# Minibinder mutations against glutamyl-tRNA synthetase

The surface that this minibinder covered on glutamyl-tRNA synthetase combined an acidic helix, a second helix carrying an arginine, and loops with exposed hydrophobic side chains. All structures and binding effects described here came from computation, not experiment.

Target sequence: MEIVQSLPEDIPTILSLYDAATALQAEKTMSQWPKIDRRLVEEEIAEKRQWKMVEGHQIVCVWVVTFEDPQIWGERSHEPSVFIHRIANHPQFRGRGLVGVIVDWAKSRYASGPIQFLRLDTVGYNEALIRVYTSHGFKLLAPVELEDTTGLPAHYKEDKVYLFEMALE

Starting binder, 69 residues: SLFDGLSPEDRRIVEALLERAREGLGFMEAKRAYDAFMEKNPGASDRVRRAARRLKYQYYERLFDELAQ

Backbone model:
Amino acid sequence: MEIVQSLPEDIPTILSLYDAATALQAEKTMSQWPKIDRRLVEEEIAEKRQWKMVEGHQIVCVWVVTFEDPQIWGERSHEPSVFIHRIANHPQFRGRGLVGVIVDWAKSRYASGPIQFLRLDTVGYNEALIRVYTSHGFKLLAPVELEDTTGLPAHYKEDKVYLFEMALE
Amino acid sequence: SLFDGLSPEDRRIVEALLERAREGLGFMEAKRAYDAFMEKNPGASDRVRRAARRLKYQYYERLFDELAQ
Repeated sequence: MEIVQSLPEDIPTILSLYDAATALQAEKTMSQWPKIDRRLVEEEIAEKRQWKMVEGHQIVCVWVVTFEDPQIWGERSHEPSVFIHRIANHPQFRGRGLVGVIVDWAKSRYASGPIQFLRLDTVGYNEALIRVYTSHGFKLLAPVELEDTTGLPAHYKEDKVYLFEMALE
Repeated sequence: SLFDGLSPEDRRIVEALLERAREGLGFMEAKRAYDAFMEKNPGASDRVRRAARRLKYQYYERLFDELAQ
């Protein structure tokens, strides 16, 4: 299992993983990601923020990092943080504990420097997902209703946003 | 490249940001430099904004890659 930055040739696979995630969300009657624009993924790759987990020759998971997220996190965004967005598992690798692998990777990469928090968010209440994140050391903060969702994926206006954070040592 | 599709004027703007992101800036110093650049250039074109954003995040990833070694 190897974690490396995504490359432009990975874009069709990344988009298919987003489609699979959206299909699962619909199947479970959860808030669904809107269709992700290919150009957004192109820019994330150019910015070196798009990451992939590879087993053999297969991409099993993708995610995006950023270091500022003021629209969701407000004043907390001024605290030096790494934010993880759009974790999308390959359907055949669901339930394999890949979130824990990502968390360990993020700790290893960011804890030795100035970053103080590892953070992520989810839209809508999801008890199973809350248990996954809290079992890996995240603290669930009070949920928020966003006042301005301009520029965010459309599902952010549909429900409360649940914020998760972990202090990096 | 960072300069793809930039006019000569836009290229000069991005080059000034590159000078401020010189080797040795810490994470918070680089963030402050980017924020200051954007404050001084509120009318920057989409191409300049995109180039500056790529520079910022590429610098962050190089920094964290080195720190994780």

The binder's third helix made most of the contacts, with help from its second. Each variant was made from, and compared with, the best design so far, called the parent. All mutations were in the binder.

## 1. Tyr60Lys and Phe64Trp

Both original rings lay against target Phe67, and Phe64 also touched target Tyr110, Pro114 and Ile115. The variant ranked far lower, with no reliable binding pose. Lysine may have suited this hydrophobic patch poorly, or tryptophan may have crowded it.

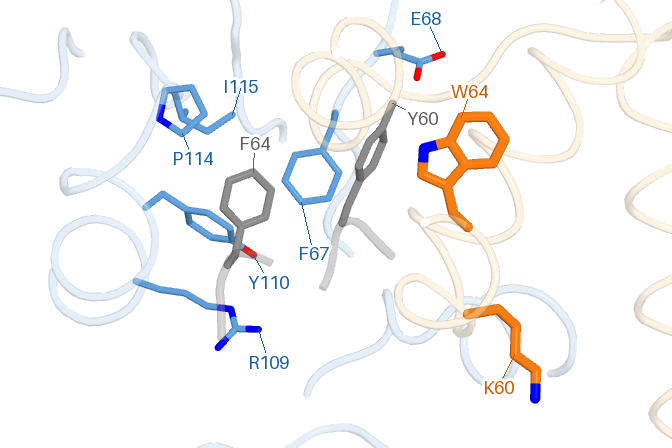
Phe64Trp and Tyr60Lys overlaid on the parent's pose near target Phe67, Tyr110 and Pro114, with old side chains gray, new ones orange and target residues blue. Here and below, any dashes link polar atoms that lie close in one sampled model; some don't hold up in repeat predictions, and the text doesn't count them.

## 2. Phe27Tyr and Arg54Gln

Phe27 touched target Phe67, Pro114 and Ile115, while Arg54 formed a salt bridge with target Glu43 and leaned on target Ala46. Computed binding went down. Tyr27 lost target Phe67, and Gln54 kept only target Ala46. Poorer packing, the missing charge pair or both could have been responsible.

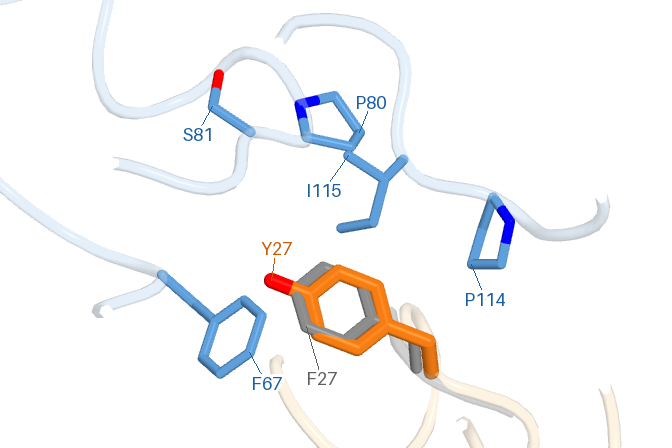
Phe27Tyr beside target Phe67, Pro114 and Ile115.

## 3. Tyr57Phe and Glu61His

Tyr57 rested against target Glu47, Arg49 and Phe67. Glu61 touched target Lys48 and held target Arg109 through a salt bridge and a backbone hydrogen bond. The modelled interaction got stronger, and this variant became the parent.

Phe57 kept the same neighbours. His61 gave up the salt bridge but hydrogen-bonded to target Gln5 and Arg109 and packed against target Gln5, Lys48 and Trp51. This wider reach of a compact, polar ring was the likelier source of the gain, though it was not tested alone.

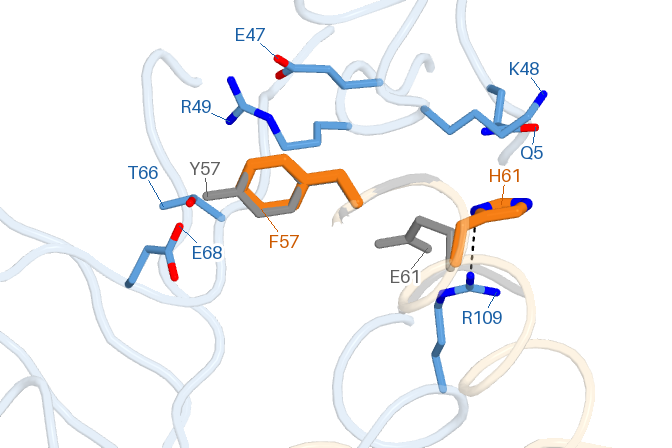
Glu61His and Tyr57Phe with target Gln5, Glu47, Lys48, Arg49 and Arg109.

## 4. Arg50Tyr, Arg54Glu and His61Tyr

Arg50 grazed target Glu43, Arg54 paired with it, and His61 bridged target Gln5 and Arg109. The combination was predicted to be strongly deleterious, and no placement could be trusted. Glu54 would have faced like charges on the acidic helix, and tyrosine may have been too long for the histidine's site.

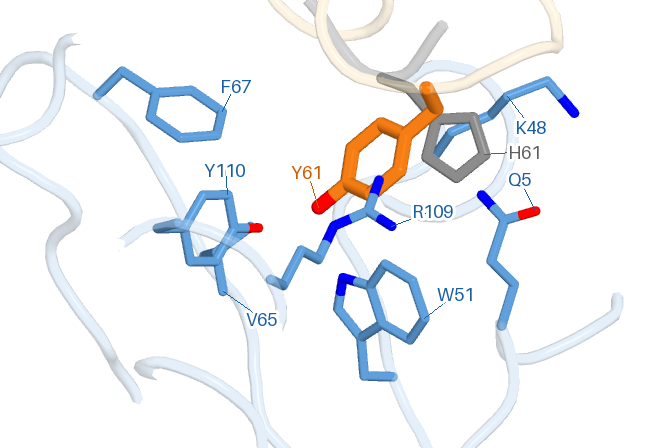
His61Tyr overlaid on the parent's pose near target Gln5, Lys48, Trp51 and Arg109.

## 5. Arg53Glu and Arg54Tyr

These arginines formed salt bridges with target Glu47 and Glu43, respectively. Computed binding fell sharply, leaving the pose uncertain. Although Arg53 had sat near target Arg49, a like charge, attraction to the glutamates probably mattered more.

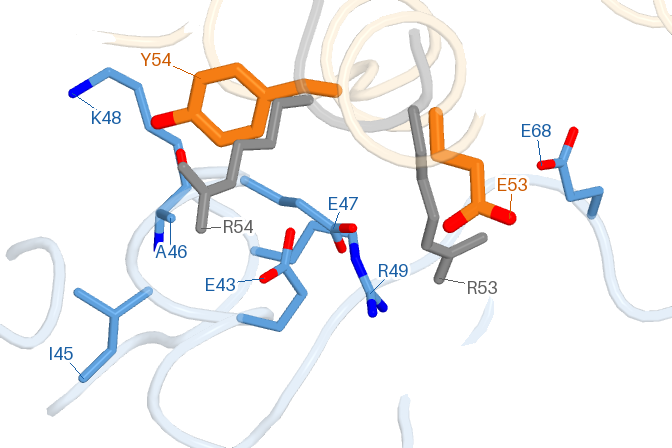
Arg54Tyr and Arg53Glu overlaid on the parent's pose beside target Glu43, Glu47 and Arg49.

## 6. Lys56Tyr and Phe57Arg

Lys56 paired with target Glu68, and Phe57 lay against target Glu47, Arg49 and Phe67. This variant ranked much lower and had no dependable pose. It removed a salt bridge and an aromatic ring together, and Arg57 may also have been repelled by target Arg49.

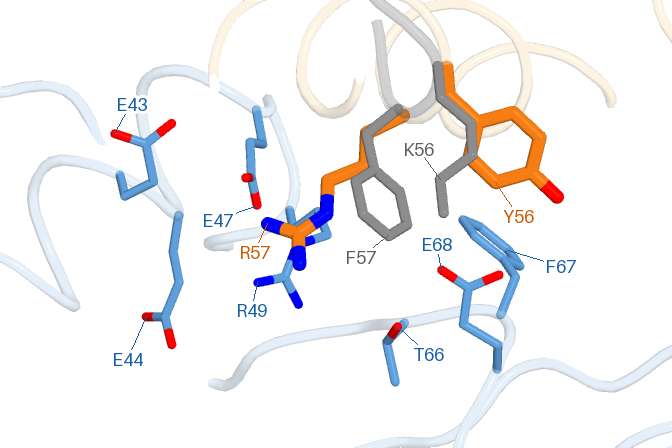
Phe57Arg and Lys56Tyr overlaid on the parent's pose near target Arg49, Phe67 and Glu68.

## 7. Phe57Asp and Gln58His

Next to the packed Phe57 ring, Gln58 hydrogen-bonded to the backbone of target Ala46 and touched target Lys48. The modelled interaction became far weaker, with no convincing arrangement of the chains. Aspartate probably left a gap and put negative charge near target Glu47; the histidine's share was unknown.

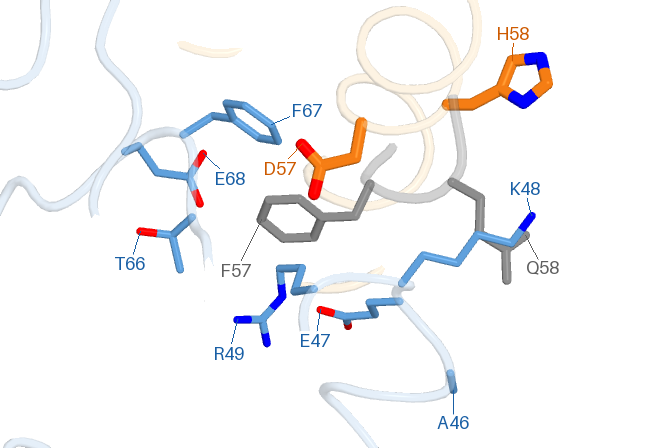
Phe57Asp and Gln58His with target Ala46, Glu47, Lys48 and Phe67.

## 8. Asp10Glu and Phe57Tyr

Asp10, in the first helix, had no steady target contact, while Phe57 still met target Glu47, Arg49 and Phe67. The pair was predicted to be beneficial, and both mutations were carried forward.

Glu10 stayed out of the interface. The restored Tyr57 kept the ring's packing and added hydrogen bonds to target Thr66 and Glu68, making its hydroxyl the plausible cause. The starting Tyr57 had lacked these bonds, so they may have depended on the surrounding residues.

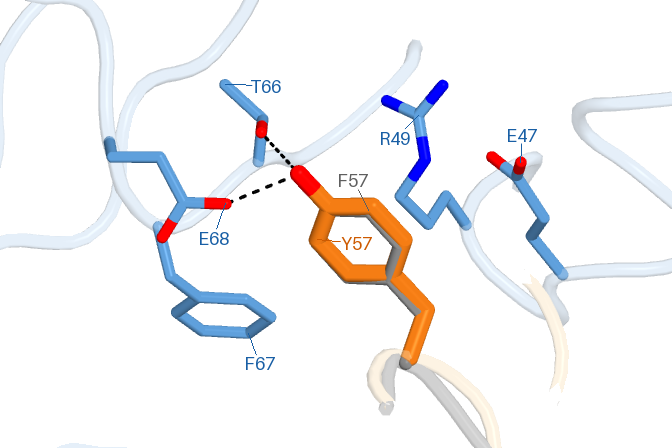
Phe57Tyr among target Glu47, Arg49, Thr66, Phe67 and Glu68.

## 9. Tyr57Asn and Ala68Gln

Tyr57 combined ring packing with hydrogen bonding, and binder Ala68 touched target Arg109. The variant ranked lower. Asn57 hydrogen-bonded to target Glu47 but no longer reached target Thr66, Phe67 or Glu68. Gln68 gained hydrogen bonds to target Ser108 and Arg109, which apparently did not make up for the lost ring.

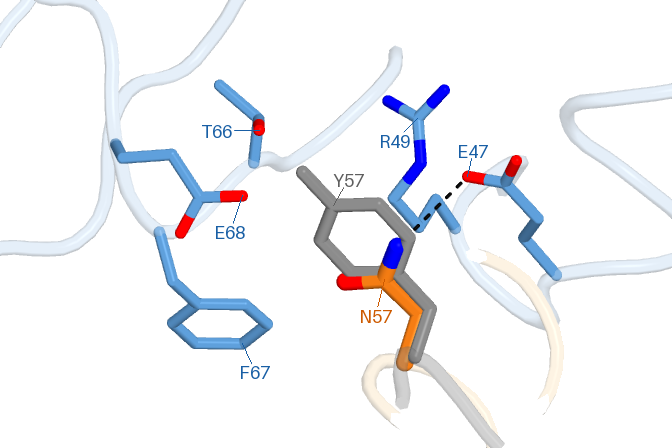
Tyr57Asn with target Glu47, Arg49, Thr66, Phe67 and Glu68.

## 10. Arg53Gln, Phe64Ile and Ala68Gln

Arg53 paired with target Glu47, Phe64 spanned the hydrophobic patch, and both Phe64 and Ala68 touched target Arg109. Computed binding dropped steeply.

Gln53 replaced the salt bridge with a hydrogen bond, Ile64 lost target Arg109 and Ile115, and Gln68 bonded to the backbone of target Arg109. Binder Gln58 also lost its contacts. Reduced charge attraction and thinner packing probably both contributed.

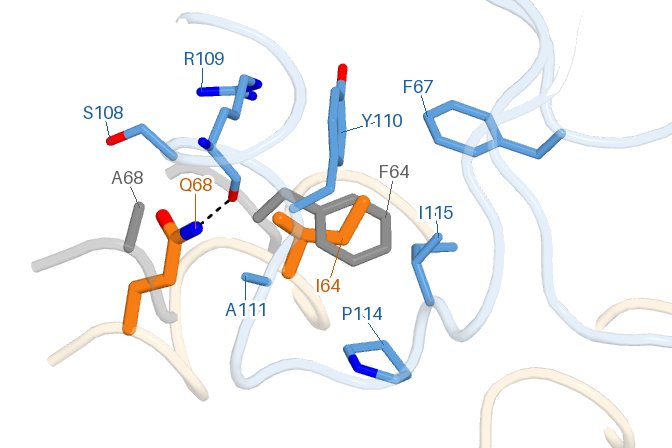
Phe64Ile and Ala68Gln near target Phe67, Arg109, Tyr110 and Ile115.

## 11. Tyr57Leu and Leu67Lys

Tyr57 hydrogen-bonded to target Thr66 and Glu68, and Leu67 made a backbone hydrogen bond to target Ser112. These mutations were predicted to be highly deleterious.

Leu57 kept the tyrosine's packing partners but not its hydrogen bonds, while Lys67 bonded to the backbone of target Ala111. The binder's arginines also shifted along the acidic helix. These changes did not fully explain so large a loss.

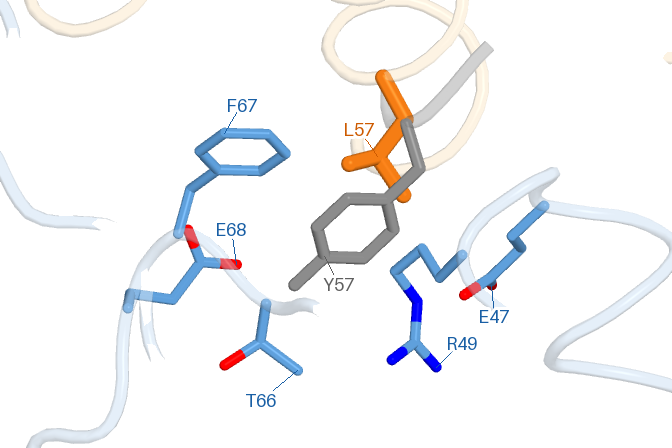
Tyr57Leu beside target Glu47, Arg49, Thr66, Phe67 and Glu68.

## 12. Arg53Glu, Phe64Val and Leu67Ile

Arg53 paired with target Glu47, Phe64 covered the hydrophobic patch, and Leu67 met target Ser112. The variant ranked far below its parent and yielded no credible pose. Glu53 likely repelled target Glu47, while valine offered much less packing surface than phenylalanine.

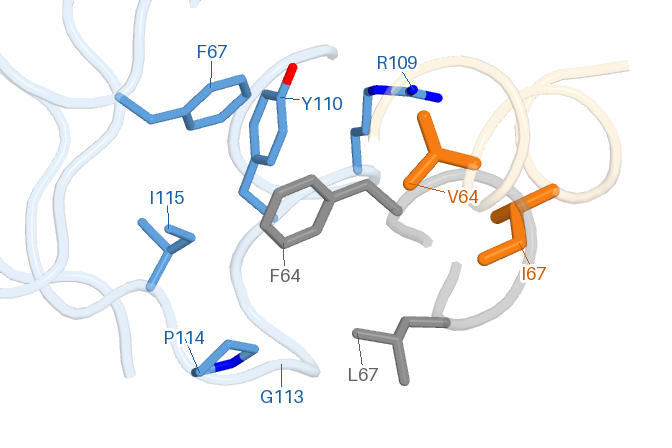
Phe64Val and Leu67Ile overlaid on the parent's pose near target Phe67, Tyr110 and Pro114.

## 13. Phe27Tyr and Tyr60Arg

Both parent rings touched target Phe67, with Phe27 also reaching target Pro80, Pro114 and Ile115. The modelled interaction weakened greatly, and the binder's position was unresolved. As in variant 1, a positive side chain at position 60 may have been a poor partner for target Phe67, though Phe27Tyr had also featured in a lower-ranked variant.

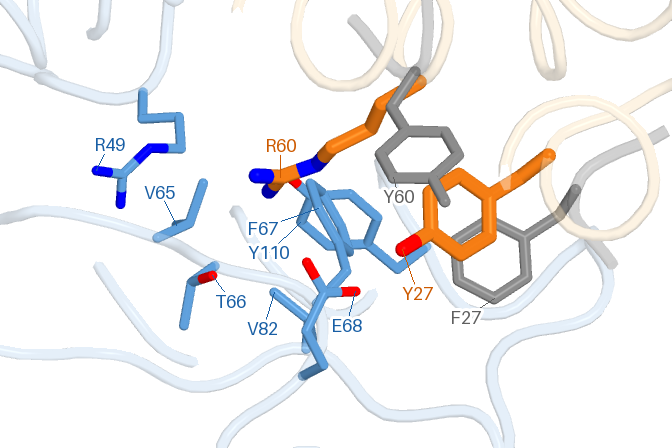
Phe27Tyr and Tyr60Arg overlaid on the parent's pose near target Phe67, Val82 and Tyr110.

## 14. Glu9Ala, Ala30Phe and Leu67Tyr

Glu9 and Ala30 had no steady target contacts, and Leu67 offered only its backbone hydrogen bond to target Ser112. Computed binding went up, so all three mutations entered the parent.

Tyr67 packed against target Gly113 and Pro114, a loop surface well suited to a flat ring. Binder Phe64 lost target Pro114, and binder Lys31 gained a salt bridge with target Glu68. Tyr67 was the likeliest contributor, although Ala9 and Phe30, still outside the interface, could have acted through the fold.

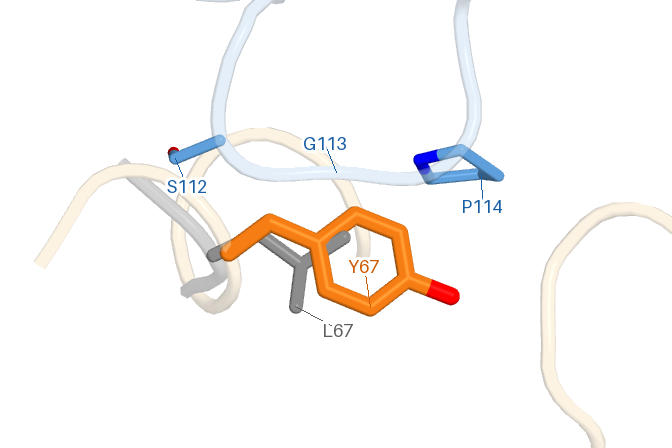
Leu67Tyr beside target Ser112, Gly113 and Pro114.

## 15. Lys31Arg, Arg54Ala and Tyr57Trp

Lys31 and Arg54 paired with target Glu68 and Glu43, respectively, while Tyr57 hydrogen-bonded to target Thr66 and Glu68. Together, the mutations were predicted to be deleterious.

Arg31 kept its salt bridge and added bonds to the backbones of target Phe67 and His78. However, Ala54 lost contact, Trp57 packed broadly without the tyrosine's hydrogen bonds, and binder Lys56 lost its salt bridge. The polar losses seemed to outweigh the gains.

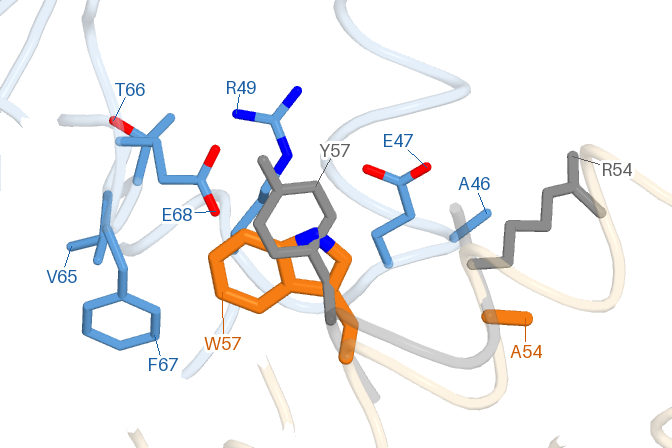
Tyr57Trp and Arg54Ala with target Ala46, Glu47, Thr66, Phe67 and Glu68.

## 16. Lys31Tyr and Asp65Trp

Lys31 formed a salt bridge with target Glu68, and Asp65 formed one with target Arg109. The result ranked much lower, without a trustworthy pose. Bulky neutral rings probably could not substitute for these charge pairs.

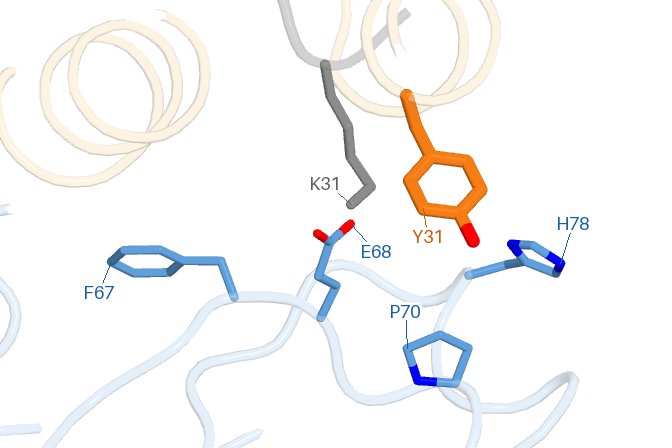
Lys31Tyr overlaid on the parent's pose near target Phe67, Glu68, Pro70 and His78.

## What the predictions favored

Variant 14 was the best design, ranking far above the start with a confidently modelled interface. Its net mutations were Glu9Ala, Asp10Glu, Ala30Phe, Glu61His and Leu67Tyr.

Final binder: SLFDGLSPAERRIVEALLERAREGLGFMEFKRAYDAFMEKNPGASDRVRRAARRLKYQYYHRLFDEYAQ

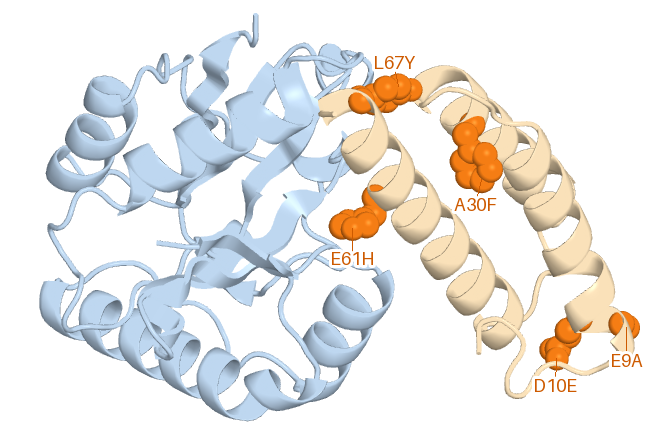
The final complex, with the target pale blue, the binder pale orange and side chains that differ from the start as orange spheres.

Because every variant combined mutations, preferences at single positions remained inferences. The predictions favored an aromatic core of binder Phe27, Tyr57, Tyr60 and Phe64 around target Phe67, extended by binder Tyr67 against target Gly113 and Pro114. Position 57 did best with a ring that could also hydrogen-bond to target Thr66 and Glu68. Position 61 suited a compact, polar histidine reaching target Gln5, Trp51 and Arg109.

Around that core, the predictions favored matched charges: binder Arg53 and Arg54 facing target Glu47 and Glu43, binder Lys31 and Lys56 facing target Glu68, and binder Asp65 facing target Arg109. They argued against acidic residues opposite the acidic helix, charged or smaller aliphatic replacements for the core rings, and trading these salt bridges for bulk.